Side-chain changes in a minibinder against S-adenosylmethionine decarboxylase proenzyme

The binder covered a surface of S-adenosylmethionine decarboxylase proenzyme, from Pseudomonadota, where the edge of a beta sheet lies beside helices bearing both hydrophobic and charged side chains. The 90-residue minibinder met this surface with its N-terminal loop and its first and third helices. All structures and outcomes described here were computed, and none was measured in an experiment.

Target sequence: MDALVSPLGMVSDNSPSEAQSVDTHGEAKDYFVERDGVRFAGTHLIVDLWGATNLDDPAHIDSVLREAAIETGATILHGHFHHFSPNGGVSGVLVLAESHVSIHTWPERSYAALDIFVCGICNPYLAVPVLKKGFQPERVQLAEHKRGLIG

Starting binder: INNNNEELDDFMLDILDEMESFSFKVKKSVKEGKGDKKLLKAIRKLKKIVMKEIKKLEKDPKEQAKAKAYKDFYHPLSHFESAMEKLIAQ

Folding the sequences together gives this model.
């Protein structure tokens, strides 16, 4: 099976099964990538969803975040979603091979705070359409940070 | 007081929806080892739309953060384009 070109991690079908800490050469892997002459560990989106729905249902939130993480090209290891009480919101995290996705919701304010940190070969912007579909927000705000910038 | 998050308007959200569609189609083409000229044309069209927005926003000092957001959209589109060009050329 041929190695495939993987722009932004969208076509990584050679991902290690349990972790990306070891590459195909058996060496400890540095997950930093180089793009446009800059090296970094990953891309971190801070996402605010305003006027959102379905924010007090931990099973739904779990499903949406798992779909979103898969769309970015990330590998999910496990997750936990805590429901504080009816209408108390959900606090949750997905642990990814090299990173994470987290969420905290305020159903009473129709607001969700997310952070999406994925490895440098992944594309976190592809999570946004999944979140929009799953939570139906009126407004989406985001900021991007390259993490582990070498310079 | 400010936070640094940029609001995504409906147009920006539509761009991201199209990028998700492209991601799916490019993954399929790569798995099959077959280029798709119609997909390449669509990717290039969206890149032009995004670049036009970047150039417009860069002229307004008050819109530099929004211009940066569009630049961040543009980068993944270039990767989709490159992947499709390689498949078509093989």
């Amino acid at each position: 099976m041929d190695a495939l070109v993987s722009p932004l991690g969208m076509v990584s079908d050679n991902s290690p099964s349990e972790a990306q800490s070891v590459d195909t050469h058996g060496e400890a892997k540095d997950y930093f990538v180089e793009r446009d002459g800059v090296r970094f560990a990953g891309t971190h989106l801070i996402v605010d969803l305003w006027g959102a729905t379905n924010l007090d249902d931990p099973a739904h939130i779990d499903s949406v975040l798992r779909e979103a993480a898969i769309e970015t090209g990330a590998t999910i290891l496990h997750g936990h979603f805590h429901h504080f009480s009816p209408n108390g919101g959900v606090s949750g995290v997905l642990v990814l091979a090299e990173s994470h996705v987290s969420i905290h919701t305020w159903p009473e304010r129709s607001y969700a705070a997310l952070d999406i940190f994925v490895c440098g070969i992944c594309n976190p912007y592809l999570a946004v359409p999944v979140l929009k579909k799953g939570f139906q927000p009126e407004r989406v705000q985001l900021a991007e940070h390259k993490r582990g910038l070498i310079g | 007081i400010n936070n640094n998050n940029e609001e995504l308007d409906d147009f920006m959200l539509d761009i991201l929806d199209e990028m998700e569609s492209f991601s799916f189609k490019v993954k399929k083409s790569v798995k099959e080892g077959k280029g798709d000229k119609k997909l390449l044309k669509a990717i290039r069209k969206l890149k032009k739309i995004v670049m036009k927005e970047i150039k417009k926003l860069e002229k307004d000092p008050k819109e530099q953060a929004k211009a940066k957001a569009y630049k961040d959209f543009y980068h993944p589109l270039s990767h989709f384009e490159s992947a499709m060009e390689k498949l078509i050329a093989q």

Each round altered the working design, the best binder up to that point, and was compared with it. Changed residues always belong to the binder, and their contact partners to the target.

Round 1. Glu7Tyr + Leu13Asn replaced a loop glutamate that formed a salt bridge with target Arg139 and a helix 1 leucine that lay against Lys132 and Val140. The variant underperformed badly in silico, and no binding pose could be assigned with confidence. Losing the charge pair, making a hydrophobic contact polar, or both may have been responsible.

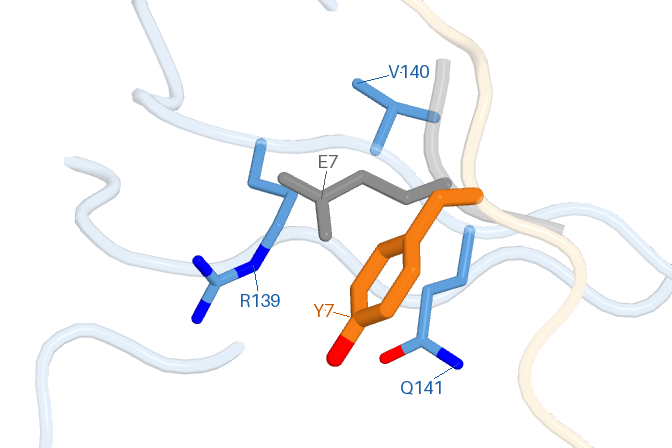
Glu7Tyr, with the old side chain in gray, the new one in orange, and target Arg139, Val140 and Gln141 in blue. Only one of the repeated predictions is pictured each time, with dashes for its possible hydrogen bonds; the description keeps to bonds found in a majority of the models.

Round 2. Glu20His altered a helix 1 residue that touched target Pro129 and sat close to the like-charged Glu71. Performance was about level, so the change was not kept. Histidine preserved both contacts and hydrogen-bonded to Glu71, but relieving the apparent repulsion was evidently not enough.

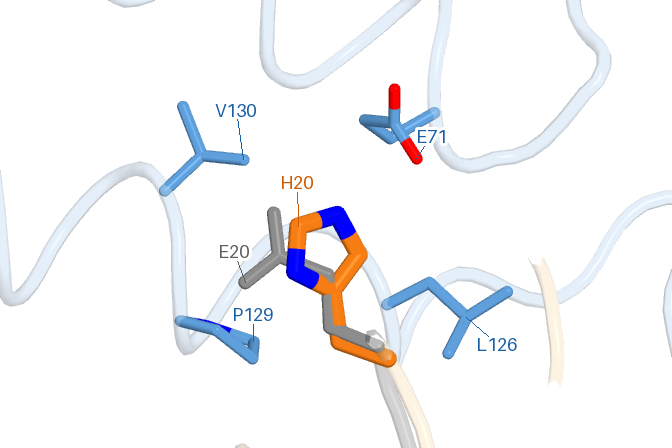
Glu20His beside target Glu71, Leu126, Pro129 and Val130.

Round 3. Pro76Ile + His79Gln changed helix 3, where the proline touched target Asn123 and the histidine touched target Leu8. The pair outperformed the start by a wide margin and became the working design. Ile76 reached Leu126 as well as Asn123, and Gln79 hydrogen-bonded to Asn123. The pose shifted, bringing binder Ser23 and Lys27 to target Glu71, and binder Lys68 to target Glu144. Removing a proline may also have steadied the helix, although neither change was tested alone.

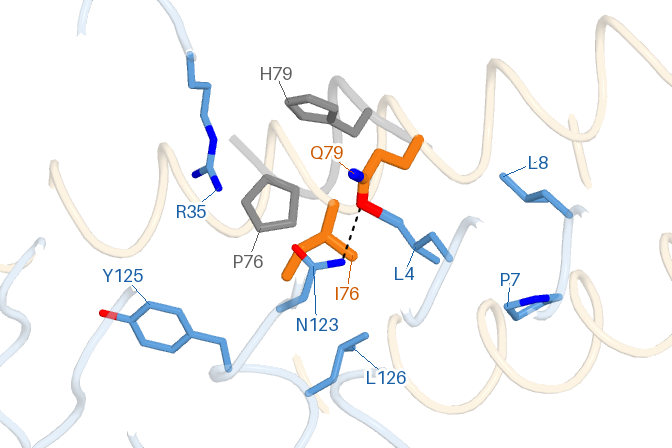
Pro76Ile + His79Gln near target Leu8, Asn123, Tyr125 and Leu126.

Round 4. Asn5Tyr + Leu13Lys + Lys68Tyr + Ile76Ser spanned the interface. Asn5 had hydrogen-bonded to target Asp48, while Leu13 had touched Lys132, Lys68 had touched Glu144, and Ile76 had covered Asn123 and Leu126. The set underperformed severely and yielded no dependable pose. A lysine placed beside target Lys132 and the loss of bulk at position 76 were plausible causes.

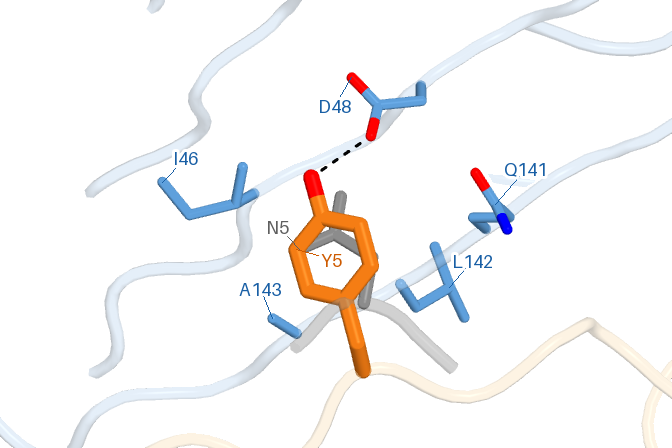
Asn5Tyr near target Asp48, Gln141 and Leu142.

Round 5. Phe80Tyr added a hydroxyl to a helix 3 ring that only grazed target Leu126. The variant underperformed heavily. Tyr80 leaned on target Leu8, the pose moved, and binder Ile76 lost its contact with Leu126. The hydroxyl may have favored an arrangement that cost useful packing nearby.

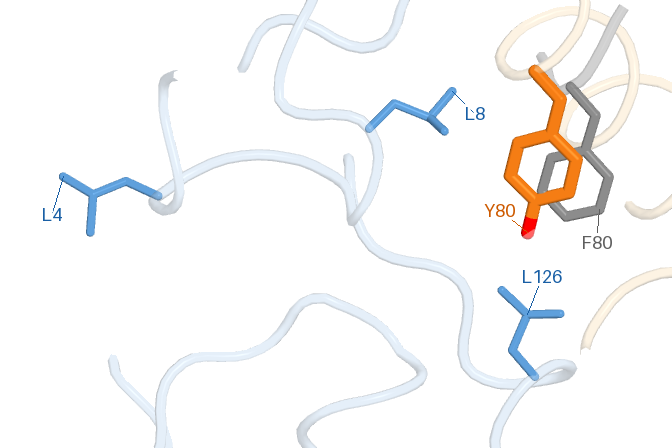
Phe80Tyr with target Leu4, Leu8 and Leu126.

Round 6. Lys27Ala removed a helix 1 side chain that formed a salt bridge with target Glu71. This change underperformed by a large margin in silico, leaving the binder's placement uncertain. Because it was made alone, it suggested that the lysine mattered, probably by tethering helix 1 through that charge pair.

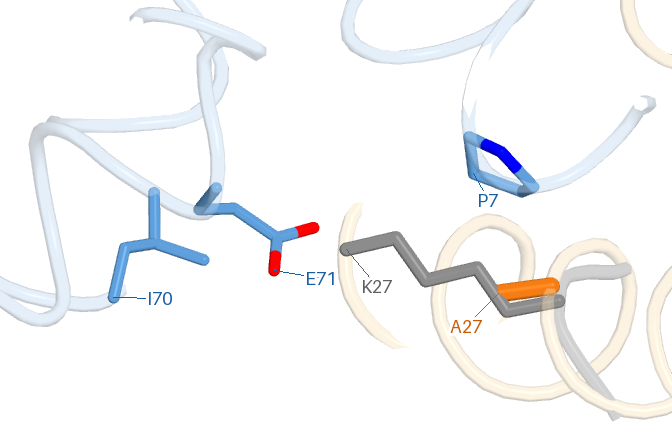
Lys27Ala laid onto the earlier design's pose, near target Pro7, Ile70 and Glu71.

Round 7. Asn3Tyr + Asp17Trp + Val30Met + Ile76His introduced larger side chains. Asn3 had no stable partner, Asp17 paired with target Lys132, Val30 brushed target Leu8, and Ile76 rested on Asn123 and Leu126. The combination greatly underperformed, and its pose was unreliable. The lost salt bridge and a polar ring at position 76 were reasonable suspects, but could not be separated from the other changes.

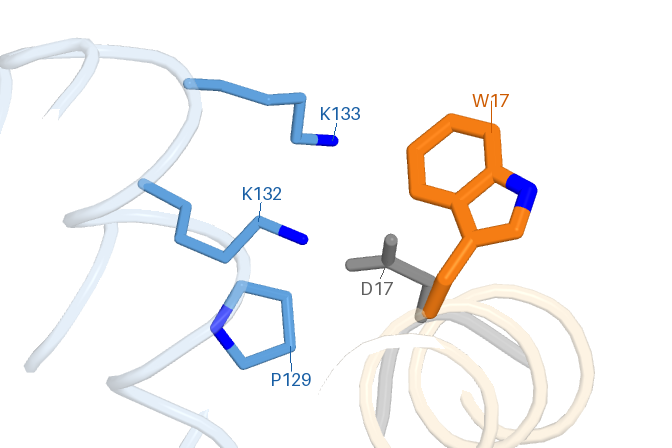
Asp17Trp laid onto the earlier design's pose, beside target Pro129, Lys132 and Lys133.

Round 8. Leu8Tyr + His75Tyr replaced the loop leucine that nestled against target Val140 and Leu142, and a helix 3 histidine lying on Arg35. The working design far outperformed this variant. Tyr8 kept its backbone hydrogen bond to Val140, but its side chain left that residue for Tyr125 as the pose shifted. Tyr75 stayed on Arg35. An aromatic ring may have fitted the strand edge less well than leucine.

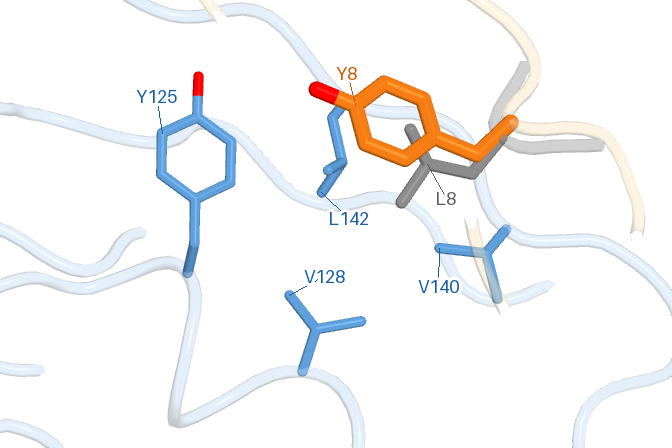
Leu8Tyr among target Tyr125, Val128, Val140 and Leu142.

Round 9. Glu6Ala + Leu8Phe + Leu13Tyr + Glu20Tyr altered the loop and helix 1. Glu6 and Leu8 made backbone hydrogen bonds to target Leu142 and Val140, Leu13 touched Lys132, and Glu20 now paired with Lys133 near Glu67. The variant underperformed markedly. Both backbone bonds survived and all three rings found additional packing, but binder Asn5 lost its hold on Asp48, Gln141 and Leu142. The extra bulk may have displaced the loop, though the contacts did not clearly explain so large a drop.

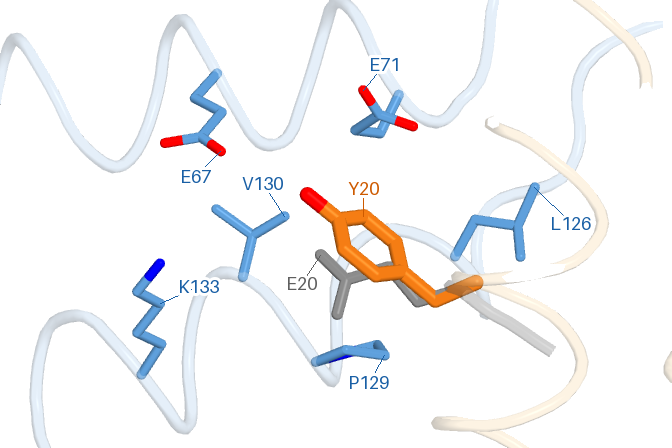
Glu20Tyr with target Glu67, Glu71, Pro129, Val130 and Lys133.

Round 10. Leu16Met + Glu20His + Phe73Gln + Gln79His involved both contacting helices. Leu16 sat on target Tyr125, Val128 and Pro129, Glu20 paired with Lys133, Phe73 touched Tyr125, and Gln79 bonded to Asn123. Large underperformance followed, with no trustworthy pose. Disturbed hydrophobic cover over Tyr125 was one possible cause, and removal of the glutamine's hydrogen bond another.

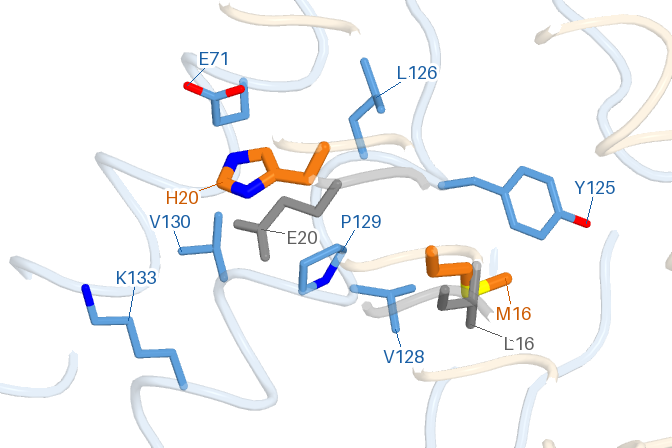
Leu16Met + Glu20His near target Glu71, Tyr125, Val128 and Pro129.

Round 11. Glu6Asn + Gln79Tyr changed residues that hydrogen-bonded to the backbone of target Leu142 and to Asn123, respectively. The pair strongly underperformed in silico. Asn6 retained the backbone bond, but Tyr79 found no lasting partner, and binder Asn5 slipped from Asp48 and Leu142. Lost polar contacts at either site could have accounted for the result.

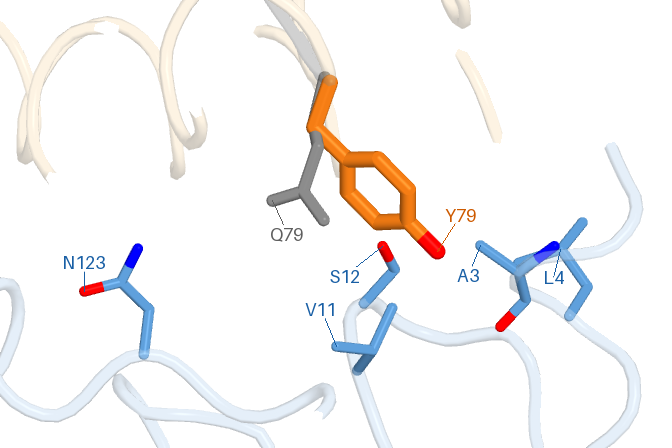
Gln79Tyr near target Leu4, Val11 and Asn123.

Round 12. Asp72Glu lengthened a helix 3 acid that bridged target Arg35 and Lys146, touched Tyr125 and lay near the like-charged Glu144. It outperformed the working design and was carried forward. Glu72 had the same partners, while binder Leu13 regained contact with target Val140. The extra methylene may have allowed better salt-bridge geometry, although the contacts alone did not show this.

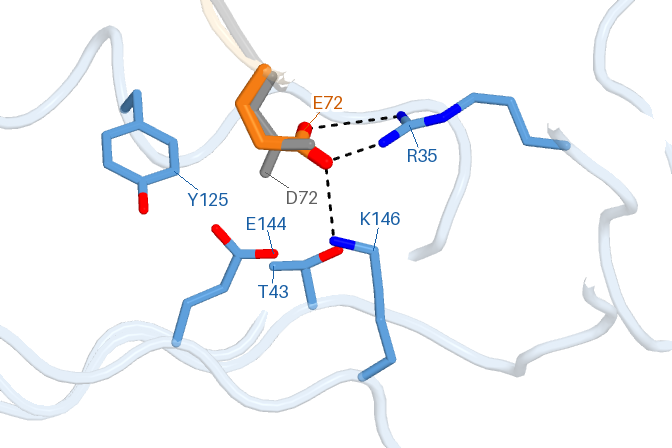
Asp72Glu among target Arg35, Tyr125, Glu144 and Lys146.

Round 13. Leu16Ile + Glu20Ile + Val26Tyr + Lys27His ran along helix 1. Leu16 covered target Tyr125, Val128 and Pro129, Val26 skimmed target Leu8, and Glu20 and Lys27 paired with Lys133 and Glu71, respectively. The variant underperformed drastically and could not be placed reliably. Losing Lys27 might have sufficed, as in round 6, and beta-branched isoleucines may also have suited the helix poorly.

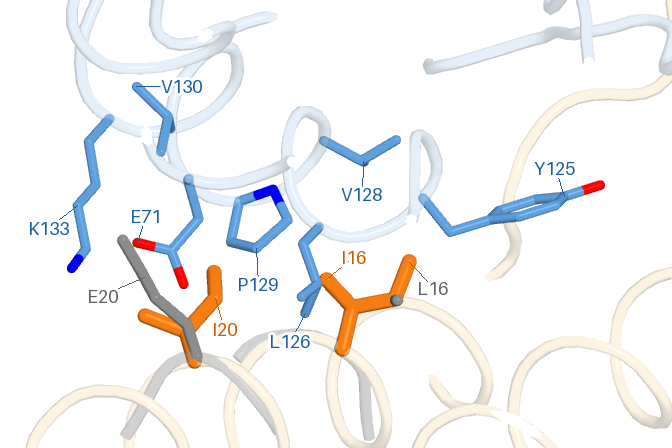
Leu16Ile + Glu20Ile laid onto the earlier design's pose, near target Tyr125, Val128, Pro129 and Lys133.

Round 14. Asn5Thr + Glu6Val + Glu20Leu + Ala69Val made the interface less polar. Asn5 had bonded to target Asp48 and Glu6 to the Leu142 backbone, Glu20 had paired with Lys133 close to Glu67, and Ala69 had touched Tyr125. The set outperformed the working design and replaced it. Leu20 settled on Glu71 and Pro129, Val69 stayed on Tyr125, Val6 kept the backbone bond, and Thr5 made only glancing contact. In the shifted pose, binder Asn4 and Glu7 gained hydrogen bonds to the target strand, while binder Ser23 and Lys68 lost theirs. Hydrophobic packing and less charge near target Glu67 may have helped, but no single change could be credited.

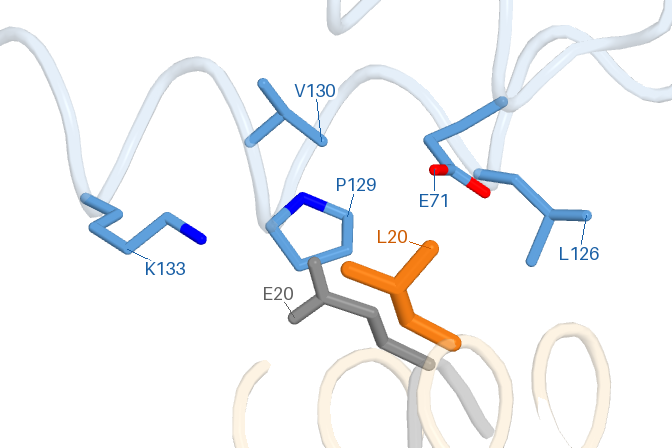
Glu20Leu beside target Glu71, Pro129 and Lys133.

Round 15. Phe24Arg + Glu53Lys changed residues in helices 1 and 2 that had no persistent target contact. The variant performed on a par with the working design and was set aside. Arg24 formed salt bridges with target Glu67 and Glu71 as the pose shifted, while Lys53 remained unengaged. The new charge pairs may only have repaid the cost of shedding water.

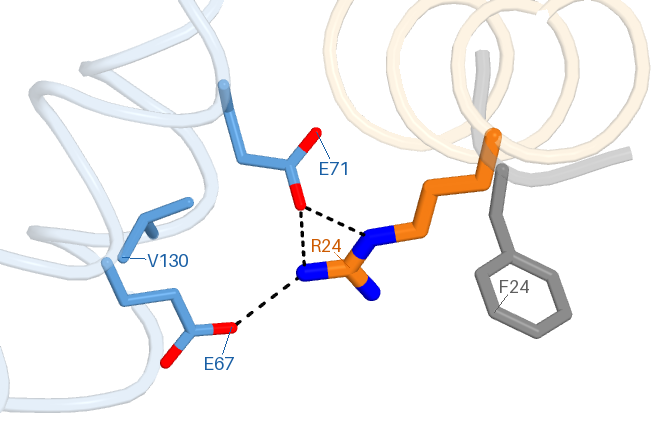
Phe24Arg with target Glu67, Glu71 and Val130.

Round 16. Thr5Trp + Leu16Val + Lys31Gln + His75Phe came next. Thr5 had grazed the target strand, Leu16 had covered Tyr125, Val128 and Pro129, Lys31 had no regular partner, and His75 had lain on Arg35. The variant underperformed in silico. Trp5 spread across the sheet and Gln31 reached target Val5, but Val16 lost Tyr125 and Phe75 left Arg35 for target Ser17 and Glu18. Gains at the rim apparently did not offset losses nearer the center.

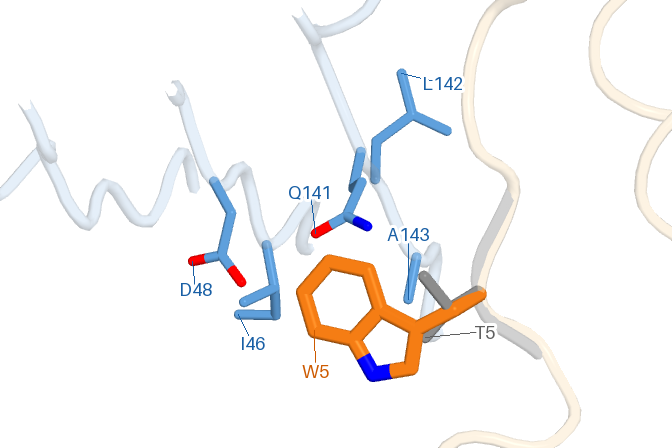
Thr5Trp with target Ile46, Asp48, Gln141, Leu142 and Ala143.

Round 17. Thr5Ile + Lys86Ala changed the same lightly engaged threonine and a helix 3 lysine with no steady partner. The outcome was essentially unchanged, and the working design stayed. Ile5 rested on target Gln141, and binder Phe24 and Ile76 gained packing, but binder Asn4 lost its hydrogen bond to the Glu144 backbone. These differences may have cancelled.

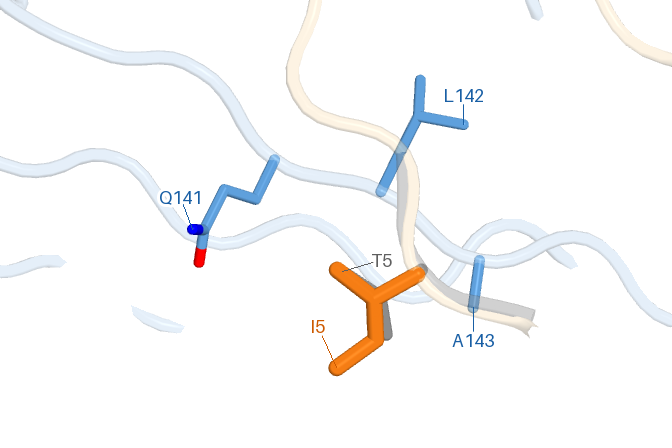
Thr5Ile beside target Gln141, Leu142 and Ala143.

The best design overall came from round 14 and carried Asn5Thr + Glu6Val + Glu20Leu + Ala69Val + Asp72Glu + Pro76Ile + His79Gln. It far outperformed the start in silico, and its interface was predicted with confidence.

Final binder: INNNTVELDDFMLDILDEMLSFSFKVKKSVKEGKGDKKLLKAIRKLKKIVMKEIKKLEKDPKEQAKAKVYKEFYHILSQFESAMEKLIAQ

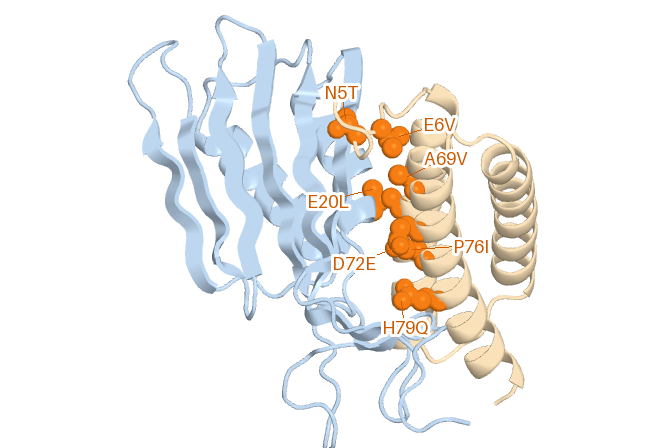
The final complex, with the target in pale blue, the binder in pale orange, and side chains that differ from the start as orange spheres.

The predictions favored a binder whose loop paired with the target strand through the backbone at positions 6 and 8, with Glu7 facing target Arg139 and a leucine at position 8. Hydrophobic binder residues Leu13, Leu16, Leu20, Val69 and Phe73 covered the target helix from Tyr125 to Lys132. Around them, the favored design matched charges: binder Lys27 with target Glu71, Asp17 with Lys132, and glutamate in preference to aspartate at position 72 with Arg35 and Lys146. Binder His75 lay on target Arg35, and isoleucine at 76 with glutamine at 79 suited the surface around target Asn123.

The clearest things to avoid in these predictions were trimming Lys27 to alanine and putting tyrosine at position 80, since each was tested alone. Combined changes also argued, less directly, against aromatic rings at position 8, polar residues at 13, 73 or 76, and replacements for Leu16 or Gln79. Extra contacts at positions 5 and 24 came with no gain in predicted binding.